# Designing a minibinder against an AMP-binding protein

The target is an AMP-binding protein from a Gammaproteobacteria bacterium.

Target sequence: MTIATASKAAETPEETALADERGGIPWSYLGSILNRATNALLNAGLDPGQRIAVFAENSAETVMGHLAGILAGISTVPVNFHLTAAELQYILEDSEAGLLMVGPETIEVGLEAARAANIPLVECSSGVENLA

Starting binder sequence: RRFLEINLPLERKGRLFDIKVIAVGINVRMHVKIKDLDSGDIEIVERDIELESPDSDYVPVIMLHIQELLN

The predicted pose of the binder on its target:
Amino acid sequence: MTIATASKAAETPEETALADERGGIPWSYLGSILNRATNALLNAGLDPGQRIAVFAENSAETVMGHLAGILAGISTVPVNFHLTAAELQYILEDSEAGLLMVGPETIEVGLEAARAANIPLVECSSGVENLA
Amino acid sequence: RRFLEINLPLERKGRLFDIKVIAVGINVRMHVKIKDLDSGDIEIVERDIELESPDSDYVPVIMLHIQELLN
């Protein structure tokens, strides 16, 4: 599977790729982030069949987290962002998640659950880059 | 969040997908233009999804629909 983000970034760099109440994300920015995020996920050392759990508010950043998974060929587990840490831990273990992605609204609950499930945690927008 | 817009061009298995999604309140509208690169044929798929509440976690719903179309 290929997202045509590089073509859109070159052809229409200022057109909006994603937007929410906080503003728009143009193709030039999204294309750059997704390329780096995909490479970081491929190098994260996930076992075959492990998934990425996404525990974040409805936002453009959450879509970016899911897209990075799609590009890396890694299944994402959508998780209700209202869960408690205990409920999240259960899902992480049951789904065999190898990585938890969070947003700023969910990072505290996410840290507790990821620590209990013994998996790494990153933020959707910036933390995926830090995996590399 | 009560507003989300997605504009996503994808290529898979010789088909180009021009995916546009707008979520406002409890309403999600999806419009996907699919072009077969071998034949040049074009298909339009439109889906309207009404969420149970404004607090619904709807990004997962959107992503599942997108993945279904890609398959």

All structures and binding changes here are computed, and none is measured.

## The binder's helix and first strand

Binder Pro60 rests against target Pro78. Could you say whether Pro60Asn is favourable for binding?

Prediction: Yes, favourable. Asn60 keeps that contact and hydrogen-bonds to target His66 and the Val79 backbone, which may explain the gain in this setting. This variant becomes the baseline, the design that subsequent variants build on and are compared with.

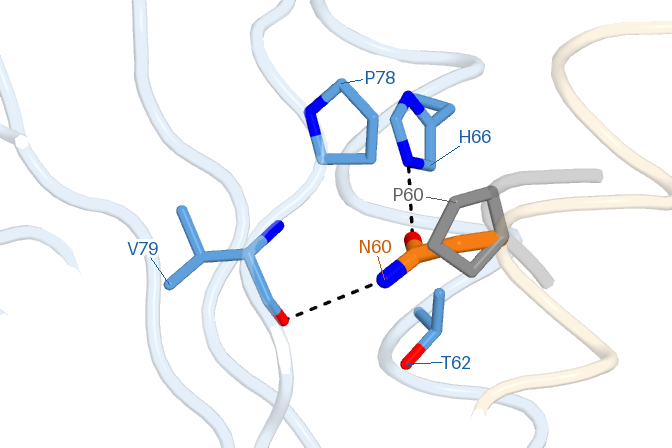
Pro60Asn (old side chain gray, new orange) near target His66, Pro78 and Val79 (blue). The close-ups each come from a single predicted structure, whose polar contacts are dashed; the description keeps to bonds found in a majority of the models.

Binder Leu10 has no consistent target contact. Is Leu10Pro an upgrade or a downgrade?

Prediction: Neither; a sideways move that leaves the baseline in place. Proline only grazes target Thr2 and Ile3, and there was probably little to lose.

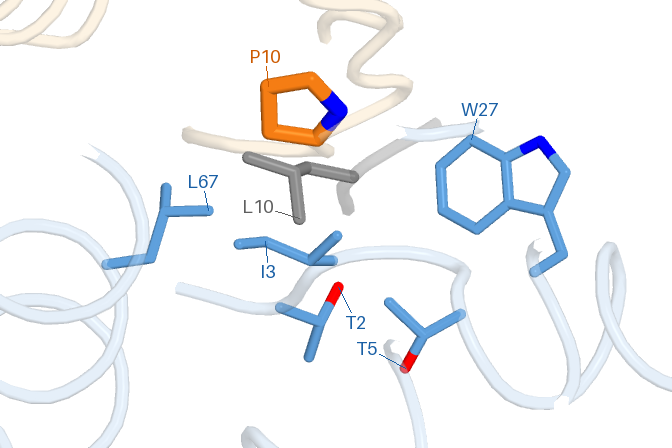
Leu10Pro near target Thr2 and Ile3.

Binder Leu8 touches target Leu67, while binder Met63 lies against target Val63, His66 and Leu67. True or false: Leu8Asn/Met63Thr strengthens binding.

Prediction: False; binding gets much weaker, and the binder cannot be placed reliably. More polar side chains probably suit this hydrophobic patch poorly, though the two effects cannot be separated.

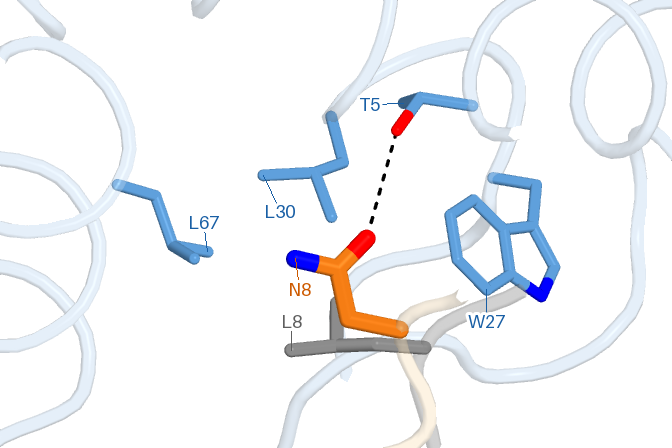
Leu8Asn near target Trp27, Leu30 and Leu67.

Binder Phe3 covers target Ala19 and Asp20. Is Phe3Leu a favourable change?

Prediction: Neutral, so it is not kept. Leu3 instead touches target Glu21 and forms a backbone hydrogen bond with it, apparently an even trade.

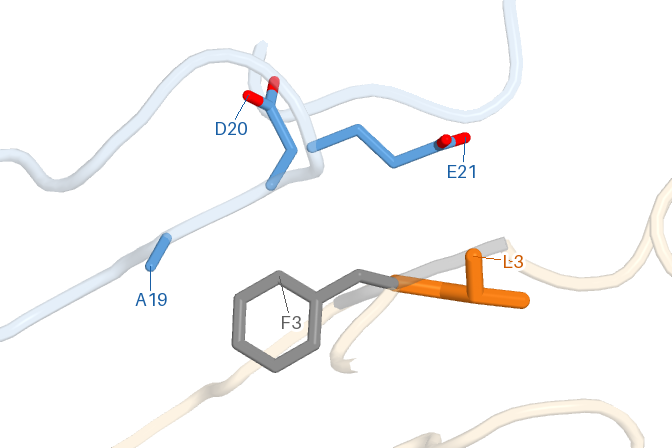
Phe3Leu near target Ala19, Asp20 and Glu21.

Binder Met63 contacts target Val63, His66 and Leu67. Is Met63Gln an upgrade or a downgrade?

Prediction: A downgrade. Glutamine only brushes target His66 and Pro78, while binder Asn60 loses both hydrogen bonds and binder Leu8 leaves target Leu67. Although similar in length to methionine, glutamine ends in an amide that likely fits this greasy surface badly.

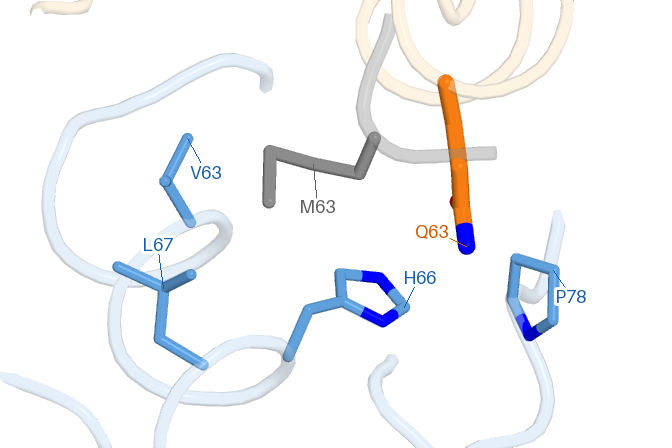
Met63Gln near target Val63, His66, Leu67 and Pro78.

Binder Leu4, in the first strand, touches target Val63. True or false: Leu4Pro strengthens binding.

Prediction: False; binding gets far weaker. Pro4 meets target Ser59 instead, binder Phe3 comes away from target Ala19 and Asp20, and binder Asn7 loses its hydrogen bond to target Thr16. Proline restricts the backbone and lacks an amide hydrogen, so it probably distorts the strand here.

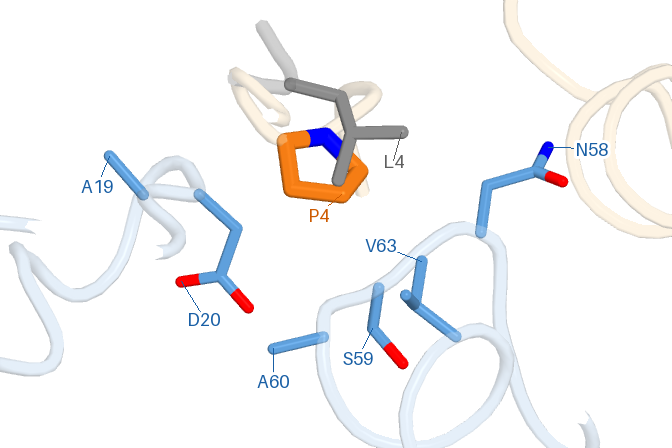
Leu4Pro near target Ala19, Asp20, Ser59 and Val63.

Binder Glu52 sits in a loop without lasting target contact, and binder Tyr58 meets target Asn58 through packing and a backbone hydrogen bond. Would you call Glu52Pro/Tyr58Phe favourable?

Prediction: No, unfavourable. Phe58 keeps both interactions and Pro52 adds none, while binder Leu64 loses touch with target Pro78. The contacts do not clearly explain the decline.

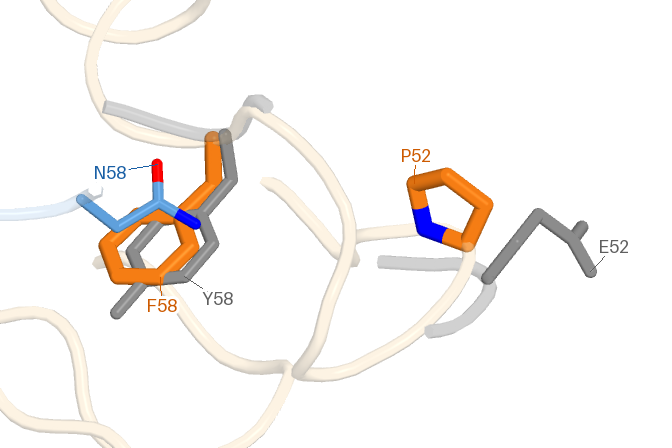
Glu52Pro/Tyr58Phe, shown with target Asn58.

## Along the strand pairing

Binder Phe3 touches target Ala19 and Asp20, and binder Leu8 touches target Leu67. Is Phe3Tyr/Leu8Val an upgrade or a downgrade?

Prediction: An upgrade, and the new baseline. The old contacts remain, Tyr3 adds target Glu21, and Val8 adds target Trp27. Nearby, the backbone of binder Asn7 hydrogen-bonds to Trp27, and binder Leu10 reaches Leu67. Tyrosine may suit the acidic surroundings and valine favours strand geometry, but neither can be credited alone.

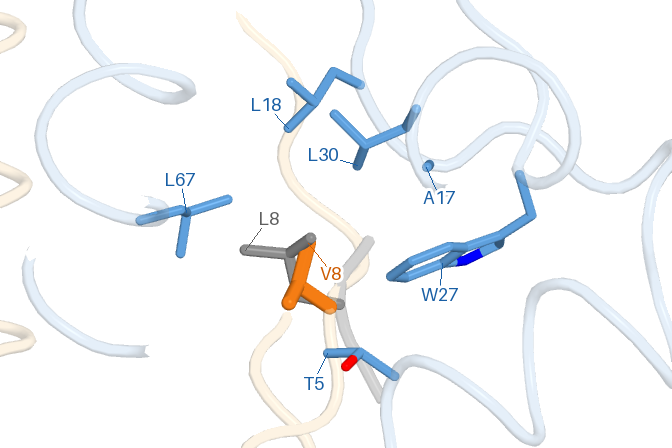
Leu8Val near target Trp27, Leu30 and Leu67.

Binder Leu4 leans on target Val63. True or false: Leu4Ile strengthens binding.

Prediction: False; binding is essentially unchanged, and leucine stays. Ile4 contacts target Ser59 instead, suggesting that the Val63 contact is dispensable if the replacement suits a strand.

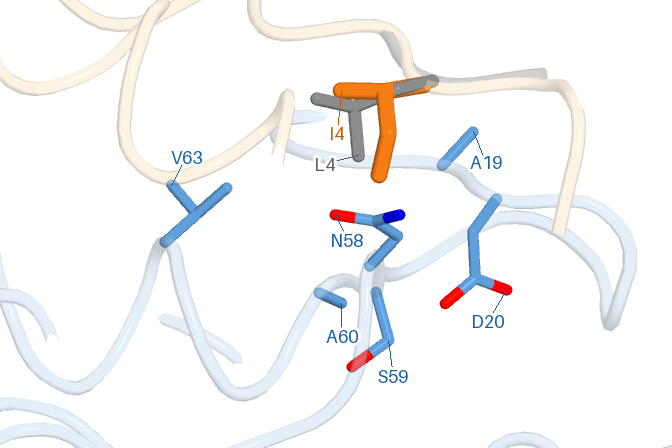
Leu4Ile near target Ser59 and Val63.

Binder Leu4 contacts target Val63, and binder Pro9 nestles among target Ala4, Lys8 and Trp27. Is Leu4Trp/Pro9Lys favourable?

Prediction: No, unfavourable. Trp4 touches target Asp20 instead, Lys9 retains only target Lys8, and binder Leu10 loses target Leu67 and Ile70. Tryptophan's bulk, the loss of proline's packing or the meeting of two positive charges could each contribute.

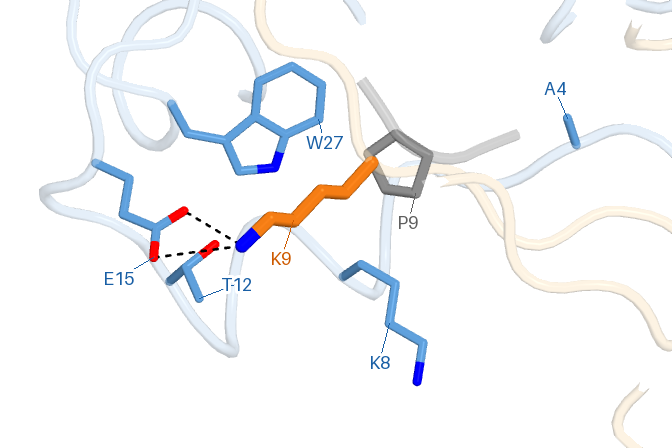
Pro9Lys near target Ala4, Lys8 and Trp27.

Binder Glu11 only skims target Thr2, Ile3 and Ala4. Is Glu11Gln an upgrade or a downgrade?

Prediction: Neither, so the baseline stands. Gln11 makes no persistent contact, and the charge here seems to matter little.

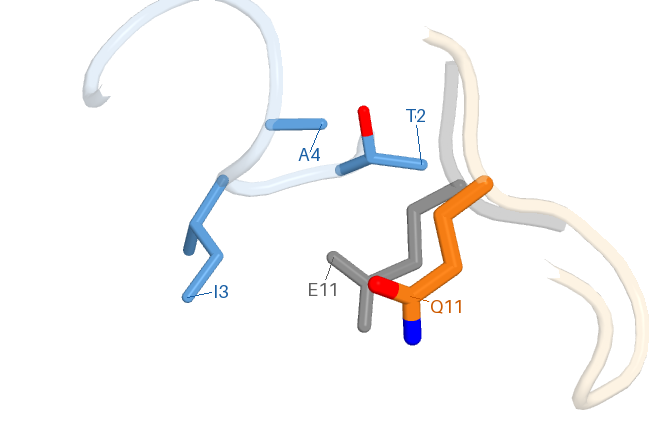
Glu11Gln near target Thr2, Ile3 and Ala4.

Binder Val8 touches target Trp27 and Leu67, while binder Tyr58 lies against target Asn58 and hydrogen-bonds to it through the backbone. True or false: Val8Ile/Tyr58Asp strengthens binding.

Prediction: False; binding is about the same, and the pair is not adopted. Ile8 keeps valine's partners, and Asp58 trades packing for another hydrogen bond to Asn58. Both changes may be tolerated, or their effects may cancel.

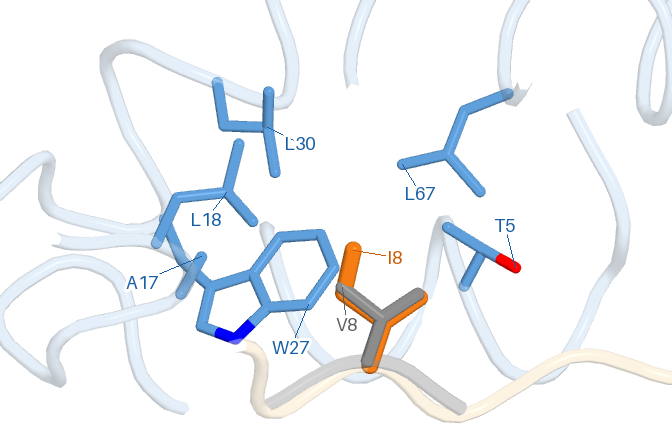
Val8Ile near target Trp27 and Leu67.

Binder Tyr3 spans target Ala19, Asp20 and Glu21, and binder Leu4 touches target Val63. Could you say whether Tyr3Asn/Leu4Tyr is favourable?

Prediction: No, strongly unfavourable. Asn3 makes only a backbone hydrogen bond to Glu21. Tyr4 contacts target Asp20, Ser59 and Val63 and hydrogen-bonds to the target backbone at Ser59 and Ala60. More contacts need not mean a better fit: the lost packing at position 3 or crowding at position 4 may outweigh them.

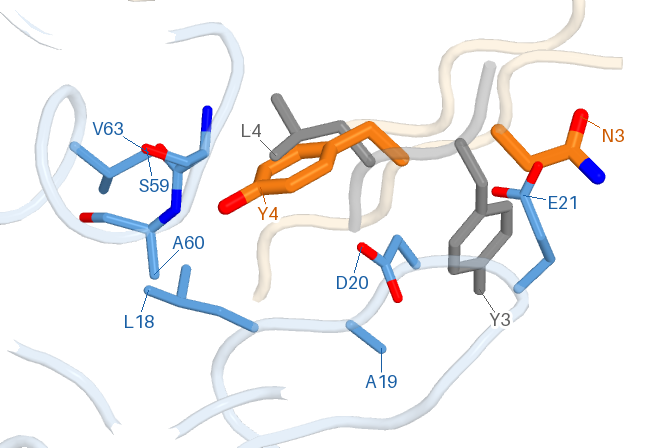
Tyr3Asn/Leu4Tyr near target Ala19, Asp20, Glu21, Ser59 and Val63.

## Around the helix and neighbouring loops

Binder Arg2 scarcely reaches target Glu21. Binder Val59 touches target Asn58 and Thr62, with a backbone hydrogen bond to Asn58. Is Arg2Tyr/Val59Asn an upgrade or a downgrade?

Prediction: A downgrade. Tyr2 meets target Asn58, while Asn59 keeps valine's contacts and adds a hydrogen bond to the target's Ser59 backbone. These contacts do not explain the loss, though partly burying a polar amide could be costly.

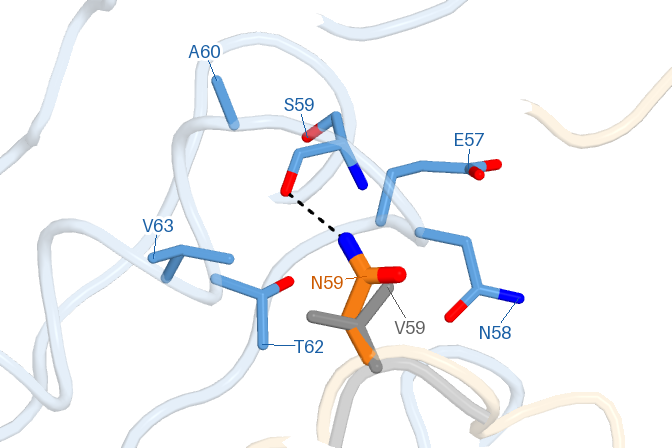
Val59Asn near target Asn58, Ser59 and Thr62.

Binder Asn60 touches target Pro78 and hydrogen-bonds to target His66 and Val79. True or false: the reversion Asn60Pro strengthens binding.

Prediction: False; binding is essentially unchanged, and asparagine stays. Proline keeps only Pro78, but binder Asp57 gains hydrogen bonds to target Phe81 and His82, perhaps compensating. Asparagine's earlier advantage seems to depend on the rest of the binder.

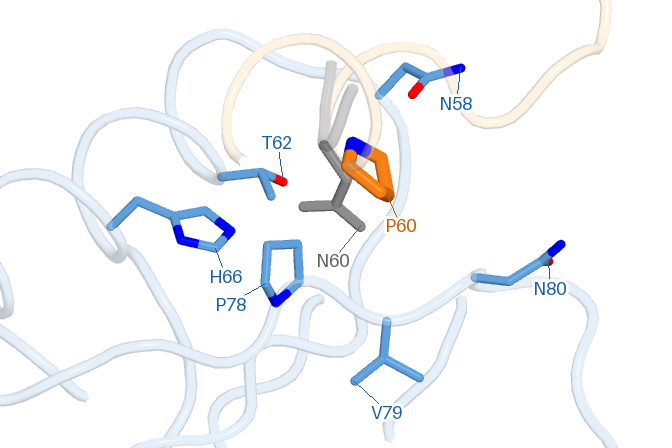
Asn60Pro near target His66, Pro78 and Val79.

Binder Asn7 lies against target Ala17 and hydrogen-bonds to target Thr16, Ala17 and Trp27. Binder Leu70 touches target Ile70. Is Asn7Met/Leu70Arg favourable?

Prediction: No, unfavourable by a wide margin. Met7 keeps only the backbone bond to Ala17, Arg70 touches target Met1 instead, and binder Leu10 loses its hydrophobic contacts. Removing asparagine's amide or bringing a charge near Ile70 could be responsible.

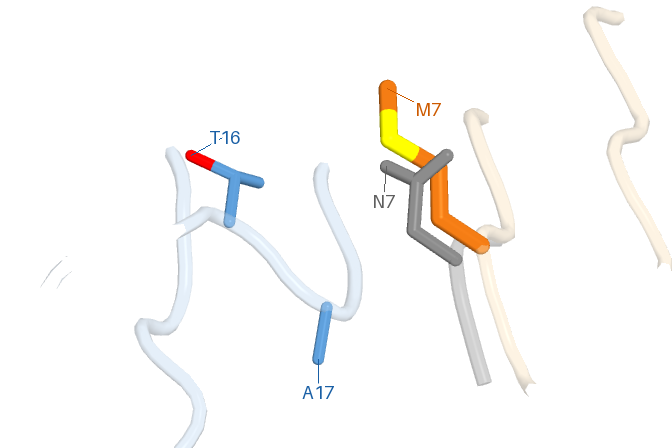
Asn7Met near target Thr16 and Ala17.

Binder Asp57, in the loop before the helix, touches target Phe81. Is Asp57Asn an upgrade or a downgrade?

Prediction: Neither; a sideways move that is not kept. Asn57 adds hydrogen bonds to target Asn80 and the Phe81 backbone, but these may merely replace bonds to water.

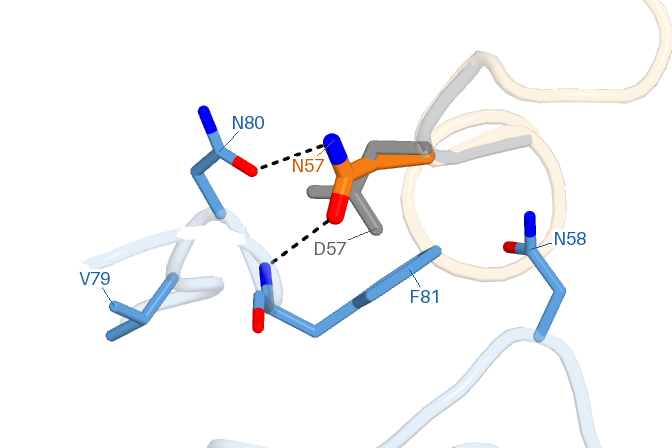
Asp57Asn near target Asn80 and Phe81.

## What this target wants from a binder

The best design overall carries Phe3Tyr/Leu8Val/Pro60Asn. It is predicted to bind far better than the starting binder, with a confidently modelled interface.

Final binder sequence: RRYLEINVPLERKGRLFDIKVIAVGINVRMHVKIKDLDSGDIEIVERDIELESPDSDYVNVIMLHIQELLN

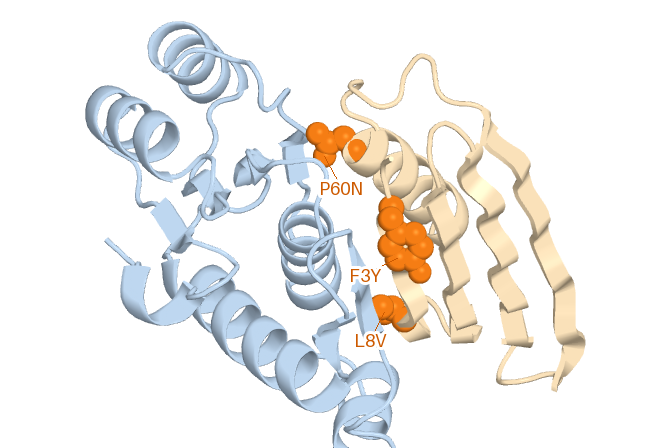
The final complex, with the target pale blue, the binder pale orange and the side chains changed from the start as orange spheres.

The predictions favour a binder strand whose Glu5 and Asn7 pair backbone to backbone with target Ala19 and Ala17, with Asn7 also bonding to target Thr16. They favour a sizeable side chain at binder position 3, such as tyrosine, and leucine or isoleucine at 4. Binder Ile6 covers target Leu18 and Val63, though it was never varied. Valine or isoleucine at 8 and proline at 9 sit against target Trp27.

In the binder helix, the predictions favour hydrophobic Met63 against target Val63 and His66. The best design also keeps Val59 near target Thr62 and Leu70 against target Ile70. Asparagine or proline can serve at 60, and binder positions 11 and 57 accept an amide in place of an acid.

The clearest substitutions to avoid are proline at binder position 4 and glutamine at 63. Paired changes also warn, less specifically, against aromatics at 4, asparagine at 3, 8 or 59, methionine at 7, and positive charges at 9 or 70. Extra hydrogen bonds alone do not reliably improve predicted binding.